Scientist: The target is the CpXC protein from Pseudobutyrivibrio.

Target sequence: MGLFDTFWGDFRCQNCGEVFRFEEQTKEYERSLNNYNIGDYVDKGDKNYFFDFVQECPKCKANNDISVAIRRGQYVGVYPSKEARNINILELDNISEKTEEKGDKMMKQRLGEFLNMTTADDHFFINVQKKREQIYFGYNNEMPEEIKEKYYIDGIYLDFASEALGIEVSDKAGE

Starting minibinder: MSRKEMLRKVFRFLDAFPAPSRRLARLVYEAKREIAEEFNELADEDDEEDQEFLEIMRASRYLRR

Backbone model:
């Protein structure tokens, strides 16, 4: 096939600071005109690596060396290539990027959207809490729709004492 | 369900979840790291499936040195 797939992302130009949206075609994957955004799977591999490319800043025309991070087939981050070279590939899952500039202003993930992404019949206990008040404790697949629709995710943790997945929530997307 | 089974199921769930924002990706990552640490304490040295799972976690740096 002579087709391609496309990586999409936002990048801050290393020369002028302009944030721009890049579009990078690749033939390394399915080549089925897929559009890959952060969070999307590009393949079923089990390796962590960077996929490197160059993009011209639309404002200052400087070339930027960009690396997208792939964690076990999942597109999880965008970095200047010089930073990526200094990242141990085994640390990709410890992505400590400040998202407050953009993420703080974007809607948080709705609890139901998060829970509905499962592709397996796995059932496990979930402890949903708001400011230390238990909202729901039970199996993930038995959670009432009202709860799934009402709450947004603030935190995810292992609730070891309850042998459950812990989820901290709030009432509003911006809280 | 045993604690090991719960940890495996939750880990698989979090591993299959697409993370459309960097904030959510970080939350998911931190939870998976906690799960890996607890699984490592519970894993049976003689259980091939436990050791295979640990090997994946070590390669992906969910387990600390």

Colleague: All structures and binding effects here are computed predictions; none comes from an experiment.

Scientist: The first round pairs D15P and L27F. The binder's D15, in helix 1, has no stable target contact, while L27 in helix 2 rests on the target's G155 and I156. Are they tolerated without loss of affinity?

Colleague: No, predicted affinity falls sharply, and no reliable pose emerges. Proline may disrupt the helix, or phenylalanine may crowd the target's backbone. The starting design remains the working design.

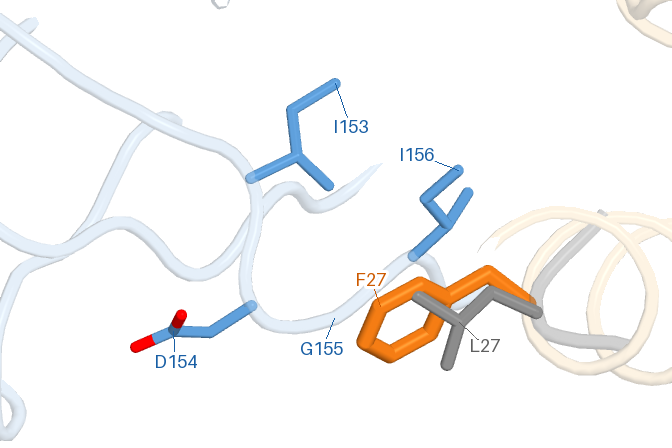
L27F beside target residues I153 to I156, with the old side chain gray, the new one orange and the target's residues blue. Dashes in these pictures mark polar contacts in a single prediction; the discussion ignores those that don't recur across predictions.

Scientist: M6 in helix 1 lies against the target's L158 and E163. How does M6Q look for binding?

Colleague: Poor; predicted binding deteriorates, so it is set aside. Glutamine meets the target's F124 and F125 and hydrogen-bonds to the backbone of F125 and E163, while binder R3 leaves F160. In this setting, the new bonds may not repay the lost hydrophobic packing.

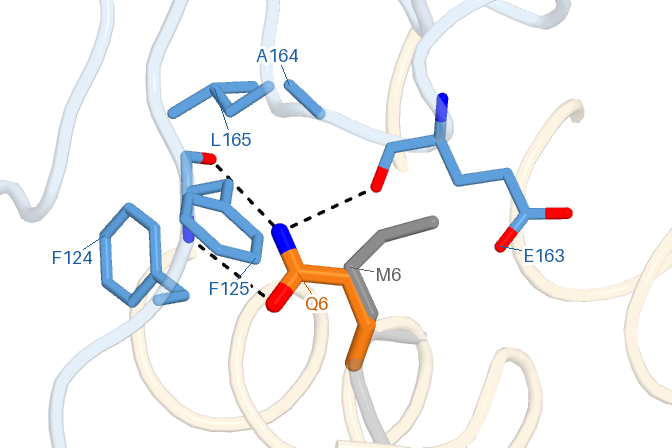
M6Q with target F124, F125 and E163.

Scientist: L24 in helix 2 touches the target's Q109. Assume L24M were introduced. Is binding predicted to drop?

Colleague: No, it's predicted to rise, and L24M enters the working design. The pose shifts, and methionine keeps Q109 while reaching the target's F114 and I153. Its flexible, unbranched chain probably fits hydrophobic surface that leucine cannot reach.

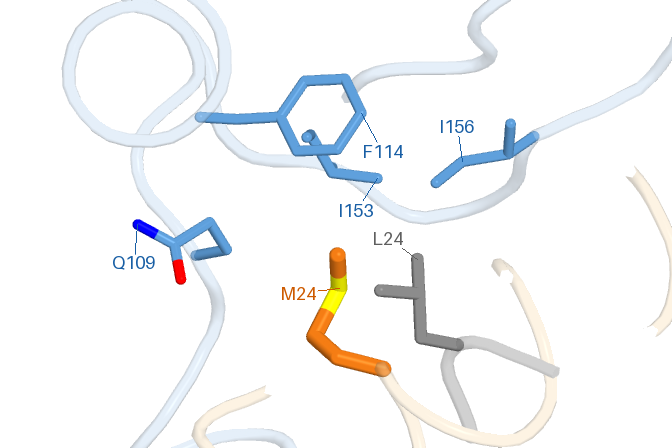
L24M with target Q109, F114 and I153.

Scientist: Next come M6W, K9L, L14R and R22W. In helix 1, M6 touches the target's E163, K9 grazes H123 and F124, and L14 meets F114. R22 in helix 2 contacts target I38, I95 and E100. How would you classify the effect on binding?

Colleague: Greatly decreased in the prediction, so none is kept. W6 spreads over the target's L158 and F160, L9 meets D122 and F124, and R14 hydrogen-bonds to Q109. W22 loses arginine's hydrogen bond to the I38 backbone. Binder F13 slips off L115 and T118, and F17 off F114. Disturbed aromatic packing may outweigh the gains, though no single substitution can be blamed.

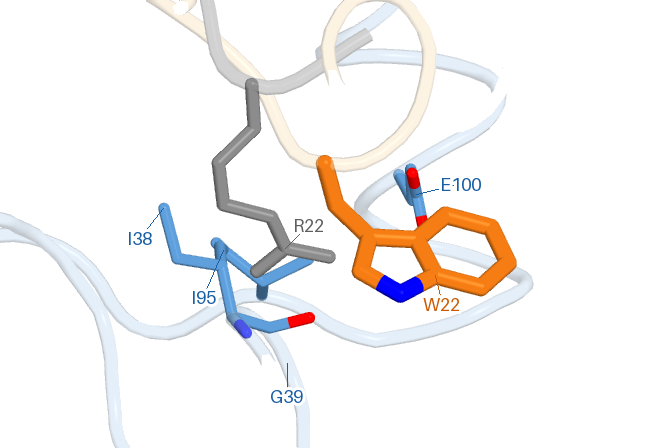
R22W with target I38, I95 and E100.

Scientist: E38 in helix 2 lies on the target's L158 and F160. Would ordering E38R give me a better binder?

Colleague: No, an equivalent one by prediction, so we keep E38. Arginine holds that packing and forms a salt bridge with target E163, but binder R3 loses F160 and M6 leaves E163. The gain and losses may cancel.

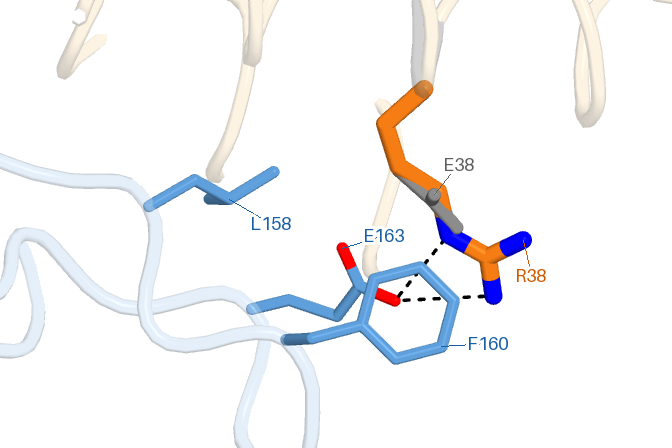
E38R with target L158, F160 and E163.

Scientist: L27 sits on the target's G155 and I156, and A59 in helix 3 touches target P58. Were the binder to carry L27H and A59N, how would it fare?

Colleague: On par with the working design, the prediction says, so neither is adopted. H27 keeps the packing and hydrogen-bonds to the target's D154 backbone, while N59 makes a backbone hydrogen bond with target S32. Binder R23 loses its bonds to I153 and D154, so this may simply be an exchange.

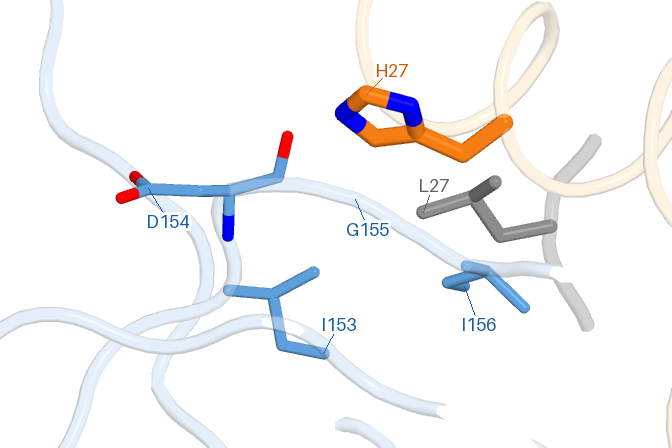
L27H with target D154, G155 and I156.

Scientist: R23 in helix 2 touches the target's D104 and hydrogen-bonds to the backbone of I153 and D154. Is R23H tolerated?

Colleague: Yes, with predicted affinity unchanged, and R23 stays. Histidine only brushes the target's M106, I153 and D154. Arginine's bonds apparently add little, perhaps because water can replace them.

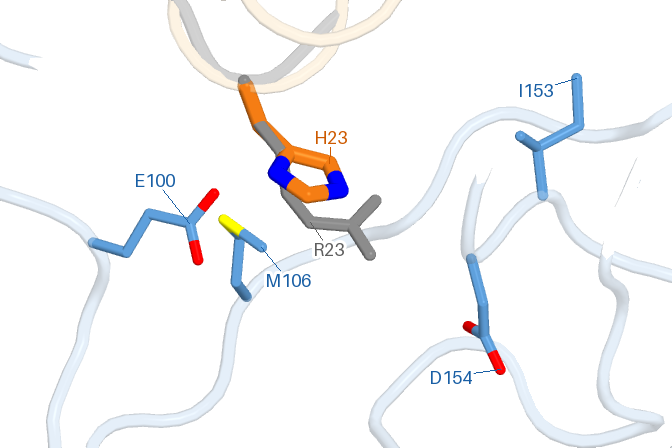
R23H with target M106, I153 and D154.

Scientist: E34 in helix 2 touches the target's L158 and hydrogen-bonds to its backbone, and E38 lies on L158 and F160. How do E34M and E38I look?

Colleague: Unremarkable, with predicted binding unchanged, so both are passed over. M34 rests on L158 without the hydrogen bond, and I38 covers L158 and F160. Hydrophobic side chains may just make up for the lost polar contact.

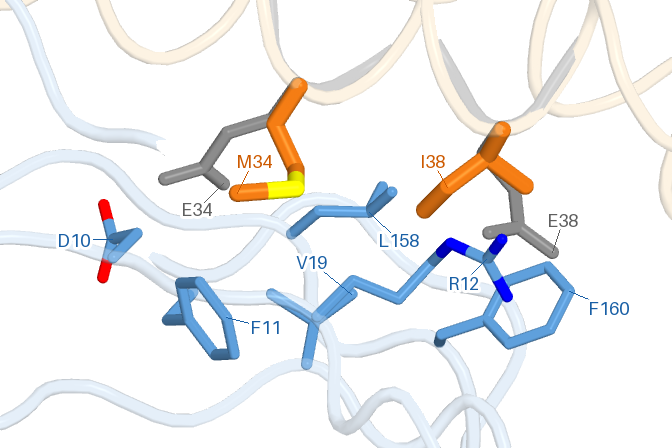
E34M and E38I with target residues including L158 and F160.

Scientist: R22 contacts the target's I38, I95 and E100, and L27 covers G155 and I156. With R22H and L27K, is binding predicted to drop?

Colleague: Yes, it's predicted to drop, and both are discarded. H22 finds no lasting contact. K27 hydrogen-bonds to the target's D154 backbone and keeps I156 but leaves G155, while binder R23 loses its backbone bonds. Either R22's lost contacts or a charge beside hydrophobic I156 could be responsible.

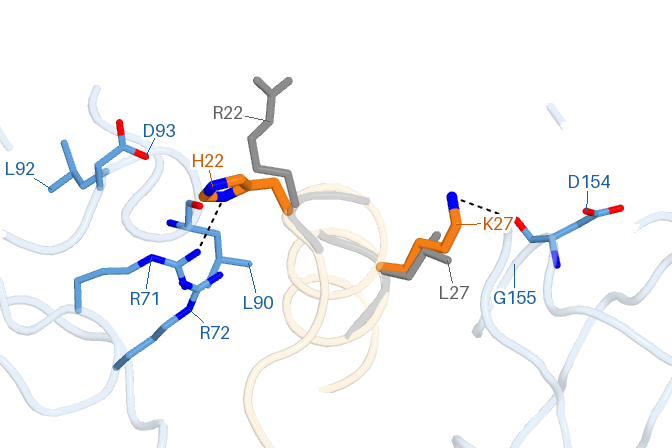
R22H and L27K with target residues including D93, D154 and G155.

Scientist: F17, in the loop after helix 1, touches the target's Q109, F114 and M117. How would you classify F17Q?

Colleague: Predicted binding is unchanged, so F17 stays. Glutamine keeps only F114, but the pose shifts and binder V28 also reaches F114, which may compensate. The ring seems dispensable here.

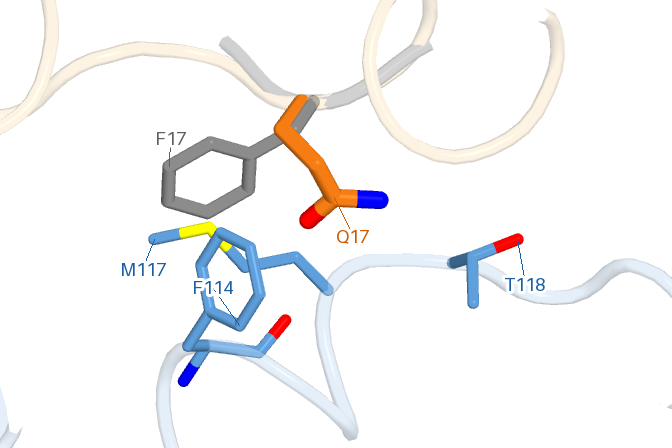
F17Q with target F114, M117 and T118.

Scientist: E34 and its helix 2 neighbour I35 both touch the target's L158, with E34 also bonding to its backbone. Would E34Q with I35V give me a better binder?

Colleague: Yes, a better one by prediction, and both join the working design. Q34 keeps the backbone hydrogen bond, and V35 still meets L158. In the shifted pose, binder K9 and R12 reach the target's D122, R12 through a salt bridge, and F13 makes a backbone hydrogen bond with T118. A neutral amide may suit this hydrophobic strand better than a charge, or the smaller valine may let the helices settle.

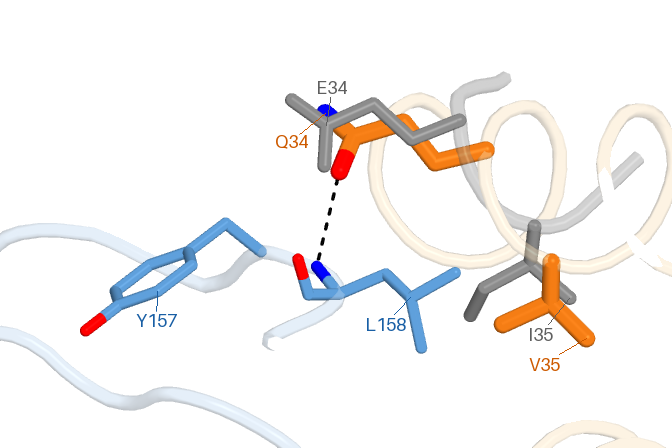
E34Q and I35V with target Y157 and L158.

Scientist: F13 in helix 1 nestles among the target's F114, L115, T118 and F124, and L27 lies on G155 and I156. How would a binder with F13Q and L27V fare?

Colleague: Far worse than the working design in the prediction, so neither is kept. Q13 hydrogen-bonds to the target's F114 backbone but loses L115, whereas V27 keeps leucine's partners. I suspect the polar amide is a poor replacement for a ring in that hydrophobic cluster, though valine, which favors helices less, may contribute.

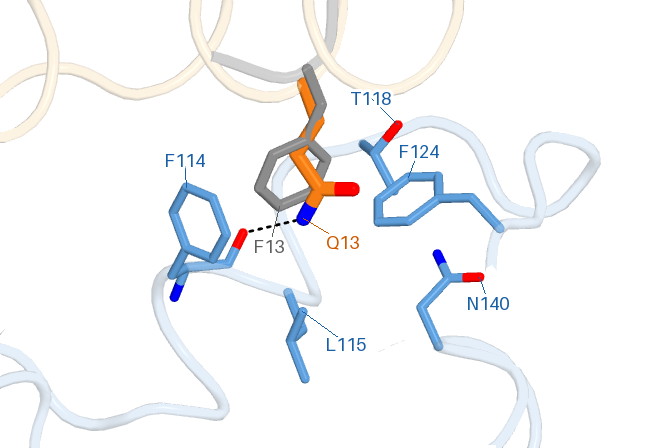
F13Q with target F114, L115, T118 and F124.

Scientist: Now M6Q, F17Q, P20A and E38R together. M6 touches the target's E163, F17 meets F114 and M117, P20 in the loop touches Q109, and E38 lies on L158 and F160. Is the set tolerated?

Colleague: Yes, and predicted affinity even improves, so all of them carry forward. Q6 hydrogen-bonds to the backbone of target F125 and E163, Q17 keeps F114, A20 only skims Q109, and R38 forms a salt bridge with E163. Binder F13 gains L165, and V28 gains F114. Alone, on earlier designs, M6Q is predicted to hurt, and F17Q and E38R to be neutral. The gain could come from P20A, from the combination, or from the changed background.

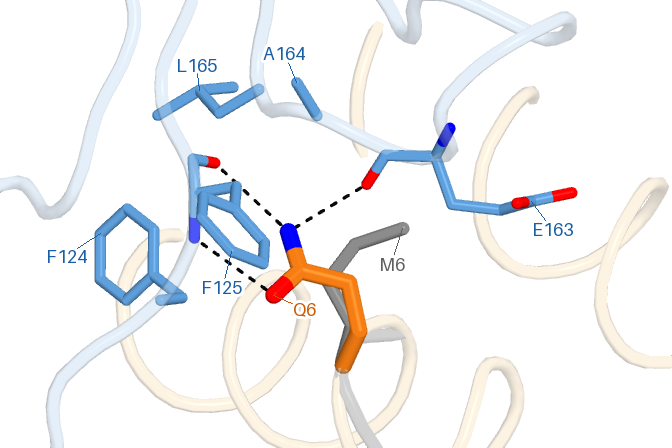
M6Q with target F124, F125 and E163.

Scientist: R23 hydrogen-bonds to the backbone of target I153 and D154, while R26, also in helix 2, has no consistent partner. How do R23P and R26K look?

Colleague: Unremarkable; predicted binding holds level and the working design stands. P23 touches the target's M106, and K26 stays free. Again R23's bonds seem expendable, and proline is probably tolerated because it sits near the start of the helix.

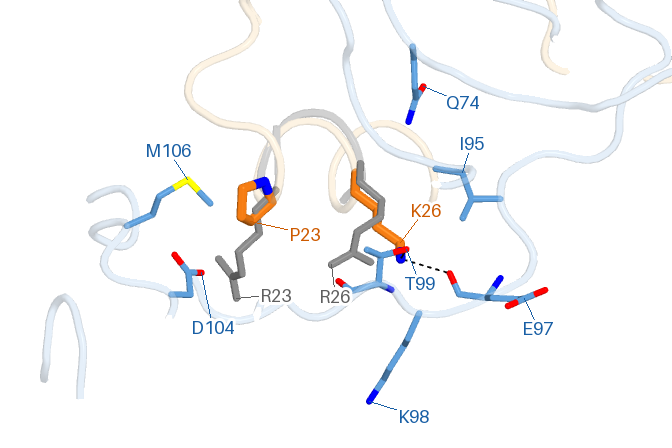
R23P and R26K with target residues including D104 and M106.

Scientist: Q17 touches the target's F114, and R22 now has no stable contact. Assume Q17Y and R22E were introduced. Is binding predicted to drop?

Colleague: No, it's predicted to stay level, and neither is taken up. Y17 hydrogen-bonds to the target's Q109 and covers F114 and M117, while E22 remains unengaged. The added contacts bring no evident gain, consistent with a permissive position 17.

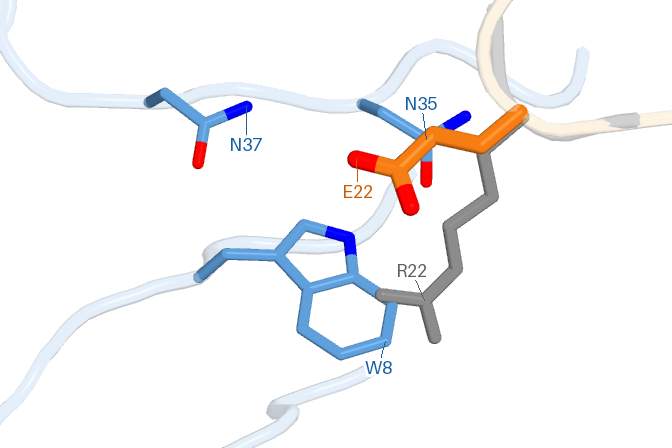
R22E with target W8, N35 and N37.

Scientist: R38 lies on the target's L158 and F160 and pairs with E163. How would you classify R38Y?

Colleague: Unchanged in predicted binding, so R38 stays. Tyrosine keeps the packing and replaces the salt bridge with a hydrogen bond to E163. Covering L158 and F160, which every residue tried here does, may matter more than charge.

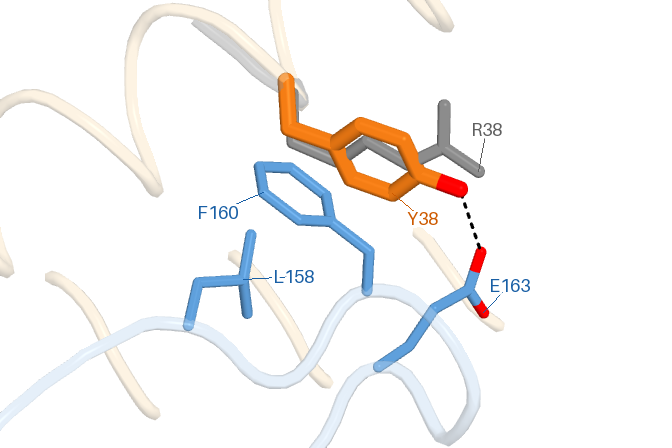
R38Y with target L158, F160 and E163.

Scientist: Next are F13Y, A31V, Q34R and R38E. F13 contacts the target's F114, L115, F124 and L165. In helix 2, A31 touches I156, Q34 meets Y157, F160 and the L158 backbone, and R38 pairs with E163. Would these give me a better binder?

Colleague: No, a much worse one by prediction, and all are dropped. Y13 hydrogen-bonds to the target's F114 backbone but gives up packing with F114 and L165. V31 adds Y157, R34 loses the backbone bond, and E38 loses the salt bridge. The hydroxyl may displace the ring and valine may crowd the strand, but their effects can't be separated from the rest.

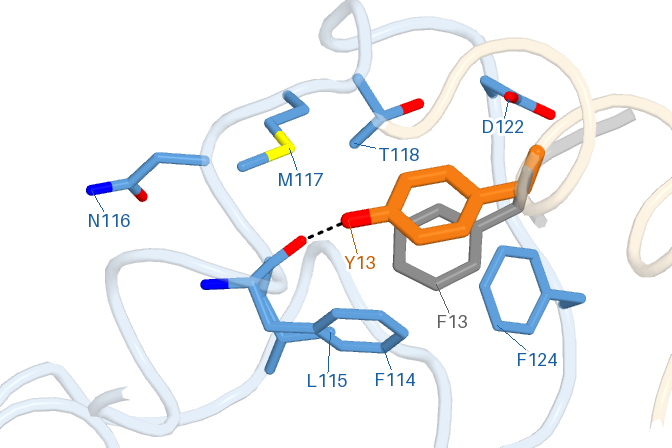
F13Y with target F114, L115, M117 and F124.

Scientist: R12 in helix 1 now lacks a steady partner, and A31 sits on the target's I156. How would R12H with A31L fare?

Colleague: Worse than the working design, as predicted, so both are left out. H12 remains free, while L31 extends to the target's Y157 and L158. Meanwhile binder L14 loses L165, L27 loses G155 and V28 loses F114. The larger residue plausibly props helix 2 away from the target, though it isn't tested alone.

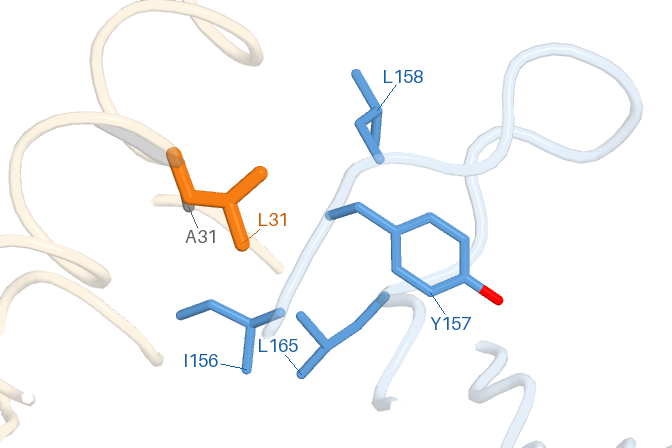
A31L with target I156, Y157 and L158.

Scientist: K9 in helix 1 touches the target's D122 and F124, and L27 covers G155 and I156. Are K9P and L27A tolerated?

Colleague: No, predicted affinity drops steeply, and neither is kept. P9 retains lysine's partners, but binder Q6 loses F124 and its bond to the E163 backbone. A27 reaches only I156. Proline probably distorts the middle of helix 1, and alanine may leave a gap.

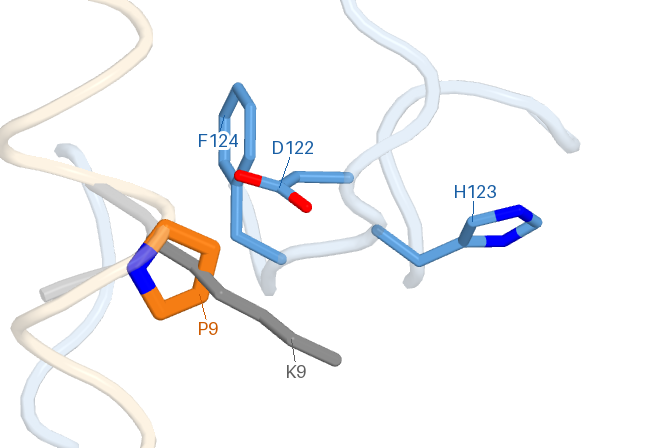
K9P with target D122, H123 and F124.

Scientist: Which design comes out best overall?

Colleague: The one carrying M6Q, F17Q, P20A, L24M, E34Q, I35V and E38R. It is predicted to bind far better than the start, with a confidently modelled interface.

Final sequence: MSRKEQLRKVFRFLDAQPAASRRMARLVYEAKRQVAERFNELADEDDEEDQEFLEIMRASRYLRR

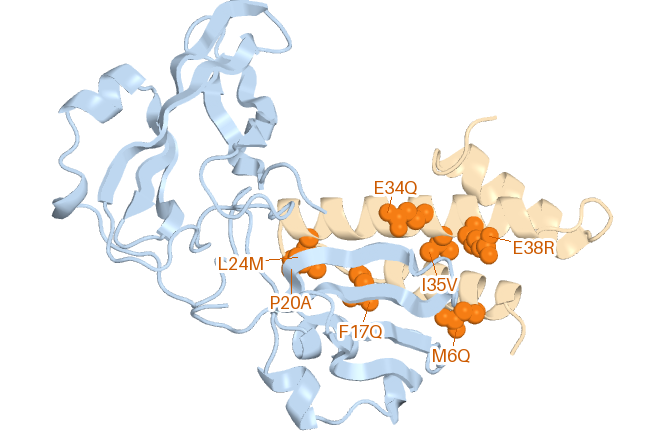
The whole final complex, with the target pale blue, the binder pale orange and side chains that differ from the start as orange spheres.

Scientist: What does this target want from a binder?

Colleague: The predictions favor hydrophobic coverage of the target's F114, L115, F124 and L165, and of its strand from I153 to L158. On the binder, that means phenylalanine at 13, supported by V10 and L14, and flexible methionine at 24, the only substitution predicted to help by itself. Along the strand, they favor leucine at 27, where histidine also seems acceptable, small alanine at 31 and valine at 35.

Around this core, the best design hydrogen-bonds to the target's backbone through Q6 and Q34, and pairs R3 and R38 with the target's E163. These are favored in combination, and Q6 depends on its setting. Binder positions 17, 23 and 38 accept quite varied side chains.

The predictions argue against polar groups at 13, bulk at 31 and proline well inside helix 1, although each appears only alongside other substitutions. Extra contacts often bring no predicted gain, especially when the existing hydrophobic packing loosens to make room for them.